The binder covers a patch of helices and loops on a PepSY domain-containing protein from Roseobacteraceae, where methionines and other nonpolar side chains lie among polar and acidic ones. The target sequence may be just one domain of that protein, and the binder is a nanobody (VHH).

Target sequence: MSKLLLSTAAVLMLAAPAFAEDMKCNVPDQTTWMSQEDLTTMYVEQGYEVKNIKIDEGCYEIYGIDANGERVEIYVDPVTGIPVDAMSEESSDS

Starting nanobody: DVQLQESGGGLVQAGGSLRLSCAASGSISRFWVMGWWRQAPGKEREFVARIYHKSKPLLADSVKGRFTISIDSAENTLALQMNRLKPEDTAVYYCFAFKFFLYWGQGTQVTVSS

Here is the predicted structure of the unmutated complex.
């Protein structure tokens, strides 16, 4: 009478999509990049003060001040404007 | 917490159209960036499209002219209209949304038969 157990392969992960986690910005064709004006606007709208934007290793690198007044340097994906760190998955500590 | 739910996937013949939707808990307009990625079996994931309200939507070269991304205010969803579908568009399509954190949906399968 014990044939109901199988339902549980215990662990399972909530599988986030499997993406390449080595998230260096690898988009050499700059015609697909968000403009620096749009990127600046995006971050200012969210409370940052943008001081400078550079291109480094295929990413935009934003230098600025966050909402707490702290200096920040943020590498962002130039196509989406999303910080590279945020594109690393959520913890999948299973 | 934020949850994204895709819908609208399915089986469609080549040349056909399909519209994907992505709903989030709460107002979809709160996110800075939203968009779609896809992954076909045995292939690496591929960027499809993203939208940021201060600029024109950006679509990958492989789908330009065939796909359109937009916010559907009446439905409070992010939409991906896919026209002139090809077998090469077969993949699991994932919605994403970003505001401080990046959130992903569970994916919806799109299969284009020739």

Every structure and outcome here is computed, so better and worse refer to predictions about the interface and not to measured affinity. Residues are numbered sequentially along each chain, without an antibody numbering scheme. Each variant is made from, and compared with, the best design so far, called the parent.

## Variant 1: Y52L+K99R

The replacements fall at Tyr52 in CDR2 and Lys99 in CDR3, whose contacts are unknown because the starting nanobody cannot be placed reliably on the target. The modelled interface improves, and both are carried forward. Leu52 rests against target Met34, while Arg99 finds no steady partner. Leucine may suit that nonpolar neighbour, but the two effects cannot be separated.

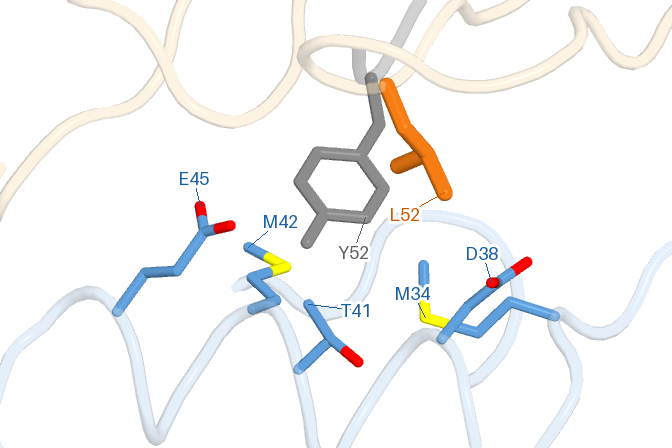
Y52L near target Met34, Asp38 and Met42, with the old side chain in gray, the new one in orange and target residues in blue. The close-ups each come from a single predicted structure, whose polar contacts are dashed; only those that persist from model to model count as bonds in the text.

## Variant 2: R50F+F98M

Arg50 in CDR2 hydrogen-bonds to the backbone of target Val79, and Phe98 in CDR3 lies against target Met42, Ile82 and Pro83. This variant is predicted to bind far worse, and the parent stays. No reliable pose emerges. A phenylalanine side chain cannot donate the hydrogen bond and methionine lacks a flat ring, so either loss could be responsible.

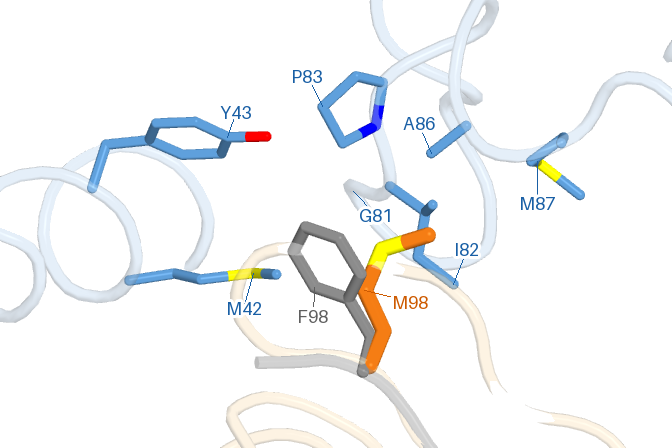
F98M laid onto the parent's pose, near target Met42, Ile82 and Pro83.

## Variant 3: R50K+H53M

Both replacements are in CDR2, where Arg50 bonds to the target's Val79 backbone and His53 grazes its Glu45. The modelled interaction gets much weaker, and the pair is dropped. The binder no longer has a dependable placement. Lysine keeps the positive charge, so arginine's reach and bonding geometry may matter, although H53M could also be the cause.

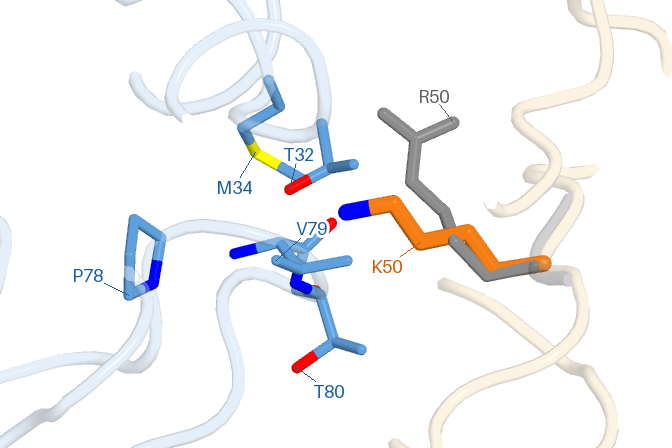
R50K laid onto the parent's pose, near target Val79 and Thr80.

## Variant 4: W32L

Trp32 in CDR1 sits against target Met42 and Gln46. With leucine there, the nanobody is expected to be a stronger binder and becomes the parent. Leu32 keeps both contacts and adds target Glu45. CDR3 gains too: Phe98 and Phe100 now meet target Gln46, and Arg99 hydrogen-bonds to the Glu45 backbone. The smaller side chain probably lets both loops settle closer to this helix.

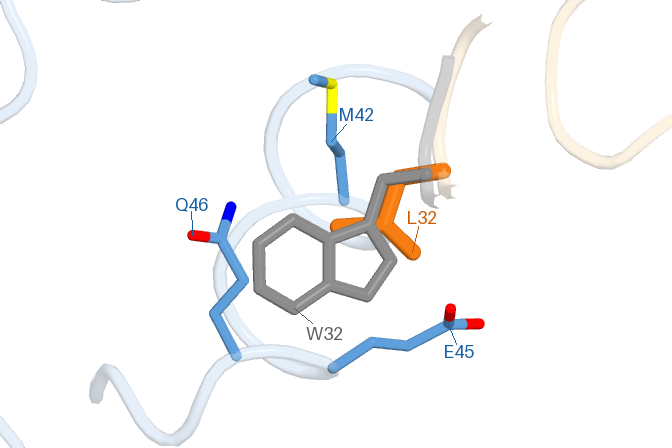
W32L beside target Met42, Glu45 and Gln46.

## Variant 5: F98Y

Binder Phe98 now touches target Met42, Gln46, Ile82 and Pro83. Adding a hydroxyl leaves predicted binding about the same, so the parent is retained. Tyr98 preserves the packing and forms a hydrogen bond to Gln46, which may only repay the cost of taking the hydroxyl out of water.

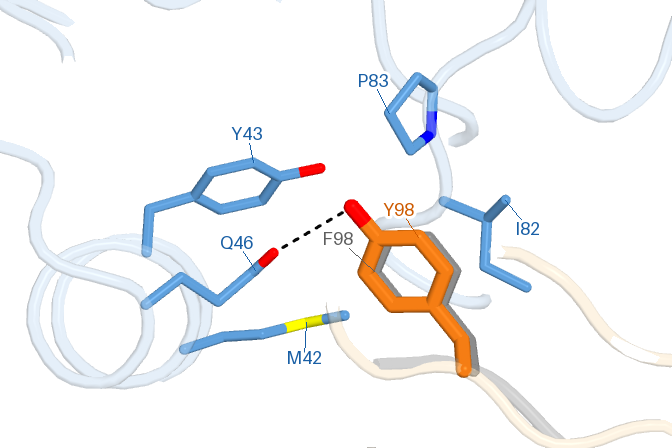
F98Y among target Met42, Gln46, Ile82 and Pro83.

## Variant 6: F98L

Leucine replaces the same CDR3 ring, which spans target Met42, Gln46, Ile82 and Pro83. The modelled interface deteriorates sharply, and the replacement is discarded. This single change is enough to leave the pose uncertain. Hydrophobicity alone seems insufficient here, and the site probably needs the broad face of an aromatic ring.

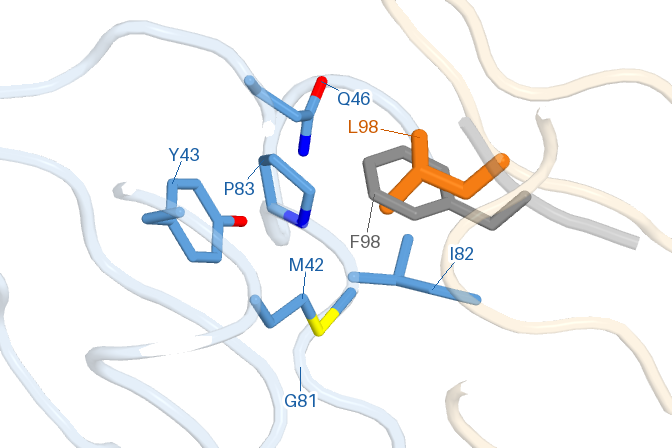
F98L with target Met42, Gln46, Ile82 and Pro83.

## Variant 7: K54N

Lys54 in CDR2 has no lasting contact with the target. Its replacement is predicted to improve binding and is kept. Asn54 only brushes target Asp38, which is too little to explain the gain.

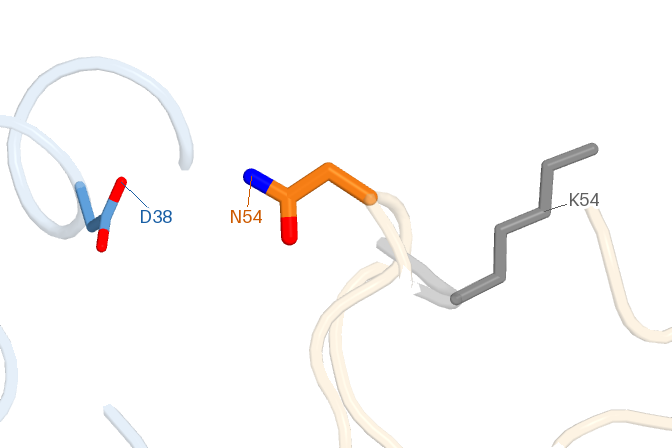
K54N near target Asp38, with the old binder laid onto the new pose.

## Variant 8: L52H

In the current parent, Leu52 of CDR2 leans on target Asp38. The histidine variant is expected to be a much weaker binder and is set aside. The pose shifts, His52 meets target Met34 instead, and binder Lys56 loses both its packing and its salt bridge with Asp38. A rigid, polar ring may fit poorly where leucine helps position the loop.

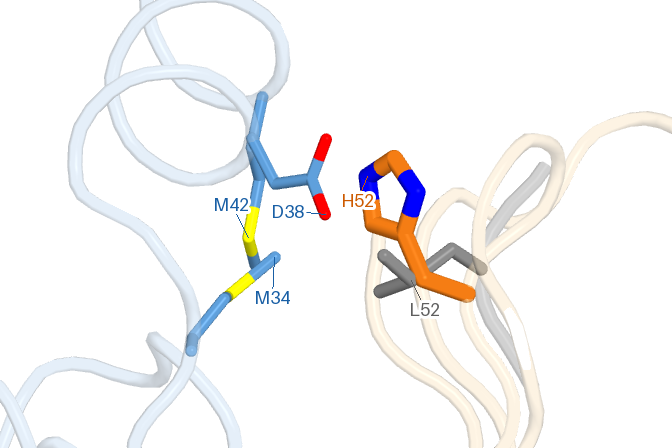
L52H near target Met34, Asp38 and Met42.

## Variant 9: R50V+F96Y

Binder Arg50 bonds to the backbone of target Val79, while Phe96 in CDR3 contacts target Ile82. The pair is predicted to impair binding severely, and neither replacement is kept. Tyr96 still meets Ile82, but Val50 only skims target Thr80. In a shifted pose, binder Leu52 and His53 reach target Thr80 and Met42, respectively. Binder Phe47 leaves Val79, and Leu52 and Lys56 stop packing against target Asp38. Losing the arginine's bond is a plausible cause, though F96Y may contribute.

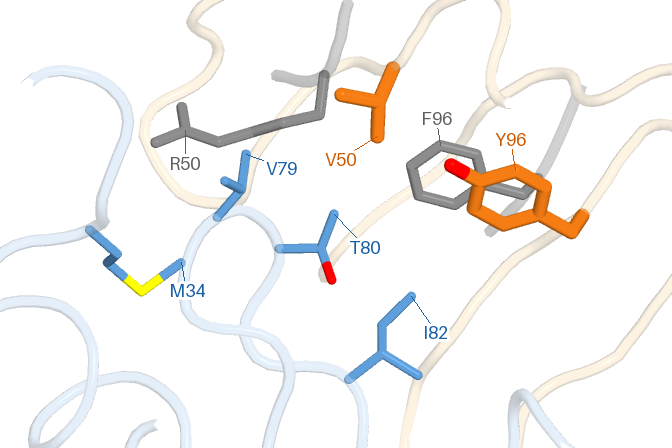
R50V+F96Y with target Met34, Val79, Thr80 and Ile82.

## Variant 10: L32P+R50P

Prolines replace binder Leu32, which covers target Met42, Glu45 and Gln46, and Arg50, the partner of target Val79. The modelled interaction becomes far weaker, so the parent stands. Pro32 retains only Met42, and Pro50 lies on target Thr80. Binder Phe47 trades Val79 for target Ile82 and Met87, while binder Val33 loses Ile82 and Leu52 loses target Asp38. Proline restricts the backbone and has no amide hydrogen, so either replacement could distort its loop.

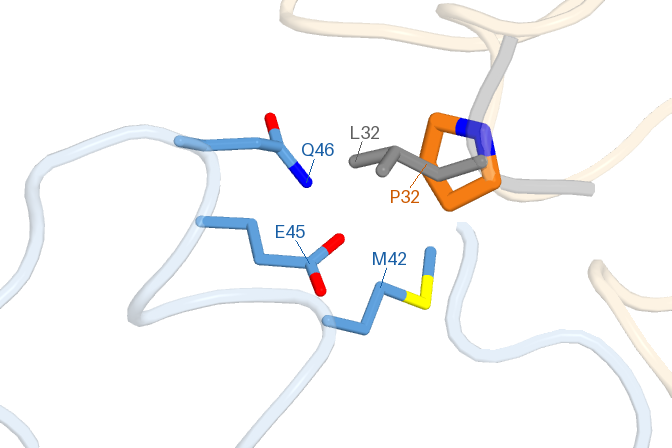
L32P beside target Met42, Glu45 and Gln46.

## Variant 11: L32N+R50W

The same binder residues change: Leu32, against target Met42, Glu45 and Gln46, and Arg50, bonded to target Val79. The result is predicted to bind much worse and is not kept. Asn32 touches Met42 and Gln46 and hydrogen-bonds to the latter. Trp50 covers target Val79 and Thr80 without the backbone bond. As the pose moves, binder Arg45 gains a bond to the target's Met87 backbone, but Phe47, Lys56 and Leu58 lose their packing with target Val79, Asp38 and Thr32, respectively. Bulk may be a poor substitute for the Arg50 bond, though L32N clouds that reading.

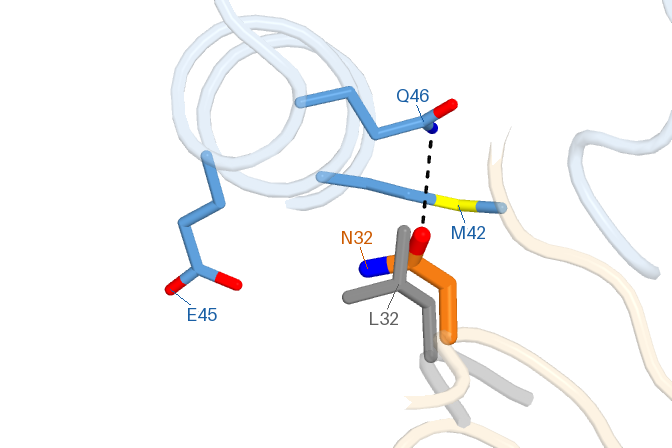
L32N beside target Met42, Glu45 and Gln46.

## Variant 12: V33H

Val33 in CDR1 nestles against target Met42 and Ile82. With histidine, the modelled interface deteriorates greatly, and valine stays. The variant has no trustworthy pose, which suggests that a larger, more polar side chain does not fit between these nonpolar residues.

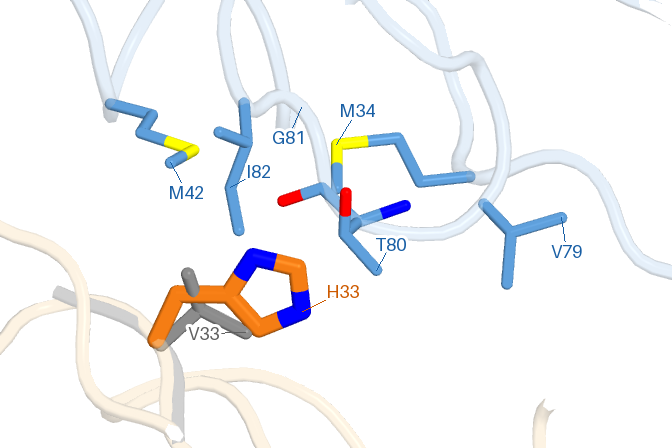
V33H laid onto the parent's pose, near target Met42 and Ile82.

## Variant 13: L58F+R99G

Leu58 in CDR2 touches target Thr32 and Val79, and Arg99 in CDR3 bonds to the backbone of target Glu45. A far weaker binder is expected, and both replacements are dropped. Phe58 keeps only Thr32, and Gly99 makes no steady contact. The pose shifts, parting binder Leu32 from Glu45 and Phe98 from target Met42, and breaking the backbone bond from binder Phe100 to target Gln46. Glycine may loosen CDR3, but the bulkier Phe58 could also displace the binder.

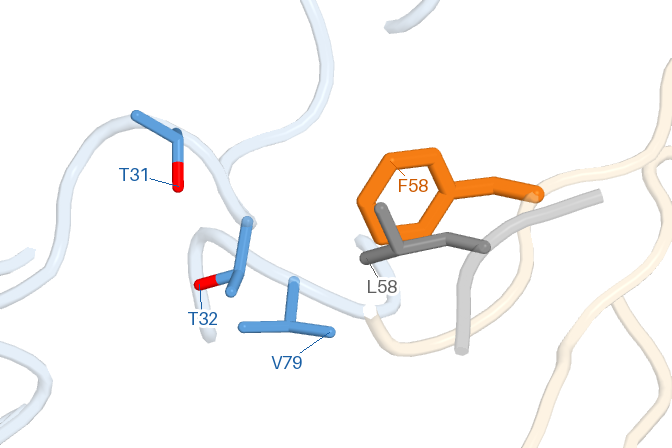
L58F near target Thr31, Thr32 and Val79.

## Variant 14: L58V+F98Y

Binder Leu58 contacts target Thr32 and Val79, and Phe98 lies across target Met42, Gln46, Ile82 and Pro83. The modelled interaction gets stronger, making this the new parent. Val58 touches just Thr32, while Tyr98 keeps the ring's contacts and hydrogen-bonds to Gln46. Since F98Y alone makes little difference in an earlier parent, the gain may come from valine or from the combination.

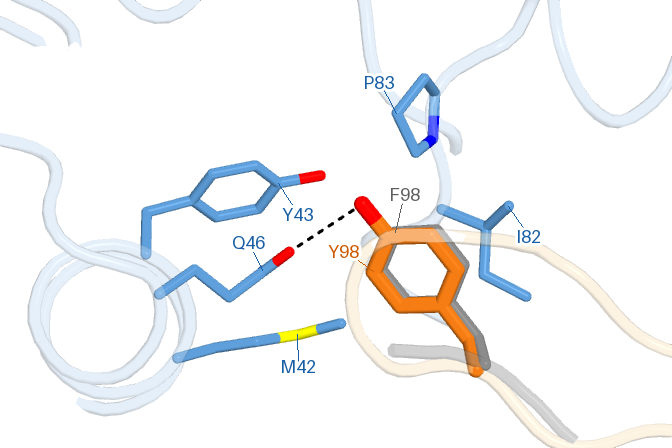
F98Y among target Met42, Gln46, Ile82 and Pro83.

## Variant 15: S29D

Ser29 in CDR1 makes no consistent contact with the target. The modelled interface is essentially unchanged, and serine is retained. The aspartate finds no partner either, so its charge probably stays in solvent.

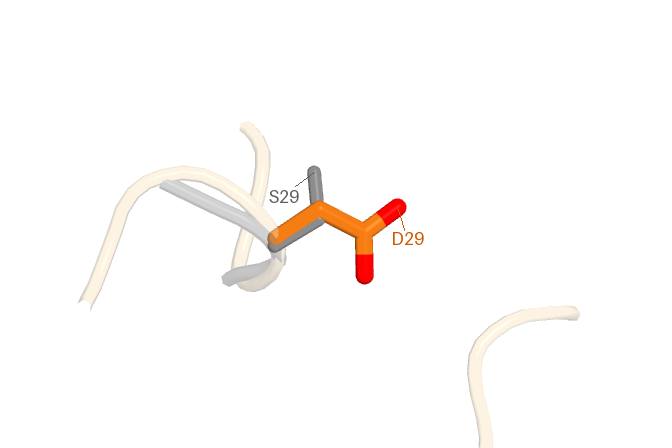
S29D, with no target residue close enough to draw.

## Variant 16: M34T

The binder's own Met34, in CDR1, has no steady partner on the target. The variant is predicted to bind about as well as the parent and is not adopted. Thr34 also stays out of the interface, which likely explains the indifference.

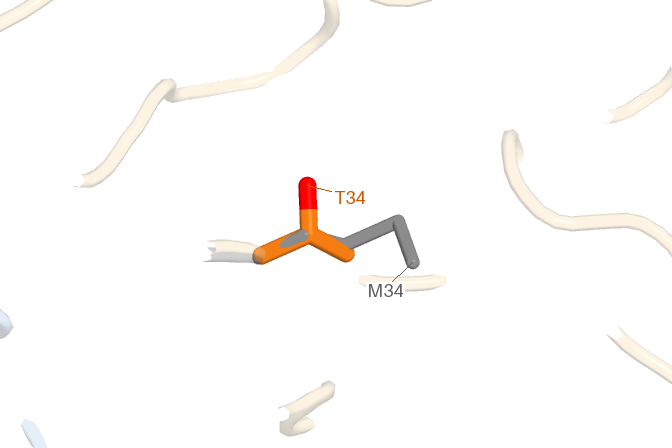
M34T in the binder, with no target residue within drawing range.

## Variant 17: L52I

Binder Leu52, resting on target Asp38, gives way to its isomer. This is predicted to impair binding, so leucine remains. Ile52 touches target Met34 as well as Asp38, but packing is lost between binder Arg50 and target Thr80, and between binder Lys56 and Asp38. Branching nearer the backbone may nudge these CDR2 neighbours out of place.

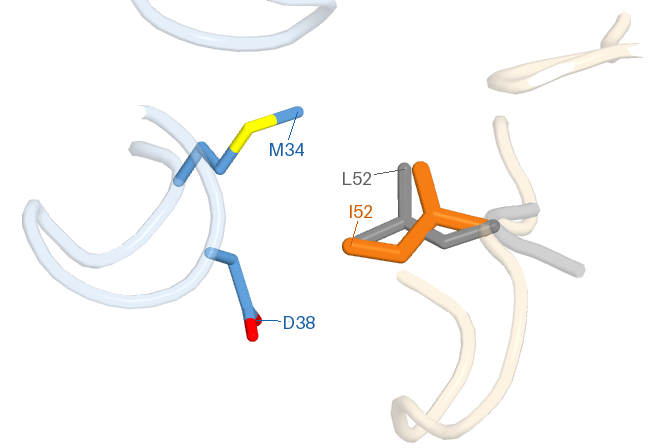
L52I beside target Met34 and Asp38.

## Variant 18: F31L+F100I

Phe31 in CDR1 has no stable target contact, whereas Phe100 in CDR3 lies against target Gln46 and bonds to it through its own backbone. The modelled interface deteriorates markedly, and the parent stays. Ile100 keeps the bond but not the packing, and Leu31 remains unengaged. Binder Arg50 also leaves target Thr80, and Lys56 loses its packing and salt bridge with target Asp38. The ring at 100 may be needed against Gln46, or Phe31 may support the loops from within.

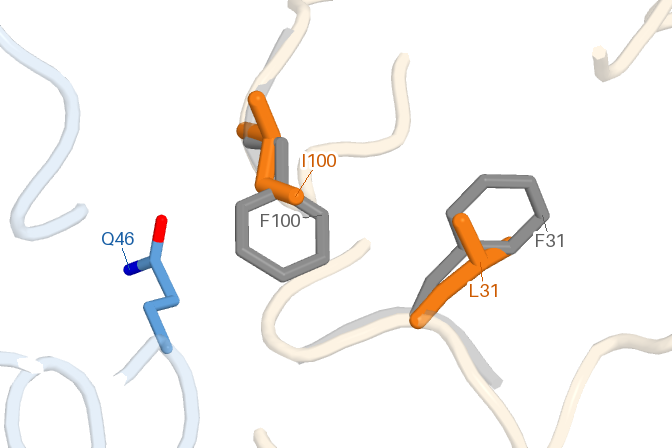
F31L+F100I, with target Gln46.

## Variant 19: F31L+H53S

Binder Phe31 lacks a steady target contact, and His53 makes only glancing contact with target Glu45. The variant is predicted to bind far worse and is discarded. Neither new side chain engages the target steadily. Binder Arg45 gains a salt bridge to target Glu90, and Ser55 a hydrogen bond to target Asp38. However, binder Lys56 loses its packing and salt bridge with Asp38, and Tyr98 its bond to target Gln46. Both variants containing F31L lose that salt bridge, hinting at an indirect role for Phe31, but the replacement is never tested alone.

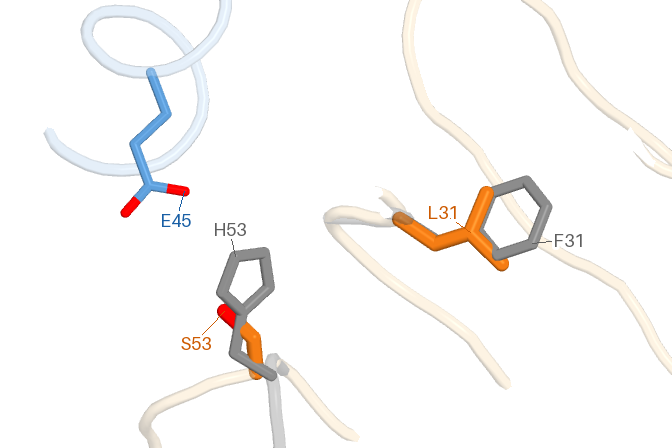
F31L+H53S with target Glu45, the old binder laid onto the new pose.

## The final design

The best design overall is variant 14, which carries W32L+Y52L+K54N+L58V+F98Y+K99R. It is predicted to bind far better than the starting nanobody, and its interface is modelled with confidence.

Final sequence: DVQLQESGGGLVQAGGSLRLSCAASGSISRFLVMGWWRQAPGKEREFVARILHNSKPVLADSVKGRFTISIDSAENTLALQMNRLKPEDTAVYYCFAYRFFLYWGQGTQVTVSS

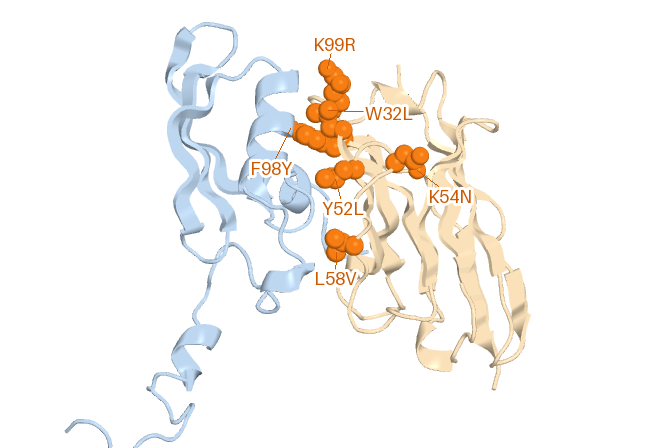
The whole final complex, with the target in pale blue, the binder in pale orange and side chains that differ from the start as orange spheres.

## What this target wants from a binder

The predictions favor nonpolar cover over target Met42, Ile82 and Pro83, with an aromatic ring at binder position 98 and a compact valine at 33. Along target Glu45 and Gln46, they prefer leucine to tryptophan at binder position 32, accompanied by hydrogen bonds from Tyr98, Arg99 and the Phe100 backbone. Binder Phe96 and Leu102 add packing around Ile82, while framework Phe47 covers target Val79 and Thr80, Trp37 and Arg45 meet target Met87, and Trp104 meets target Glu90.

In CDR2, the favored arrangement has Arg50 bonded to the target's Val79 backbone, Leu52 and a salt-bridging Lys56 at its Asp38, and Val58 on its Thr32. Asparagine is preferred to lysine at binder position 54, for no evident structural reason.

The single replacements to avoid are histidine at 33, histidine or isoleucine at 52, and leucine at 98. Every variant that replaces Arg50, Phe31 or His53 is also predicted to bind far worse, though always with a second replacement present. Binder positions 29 and 34 tolerate the changes tried without benefit. Overall, the predictions favor side chains that fit while preserving their neighbours' contacts, since a new contact often fails to make up for those lost elsewhere.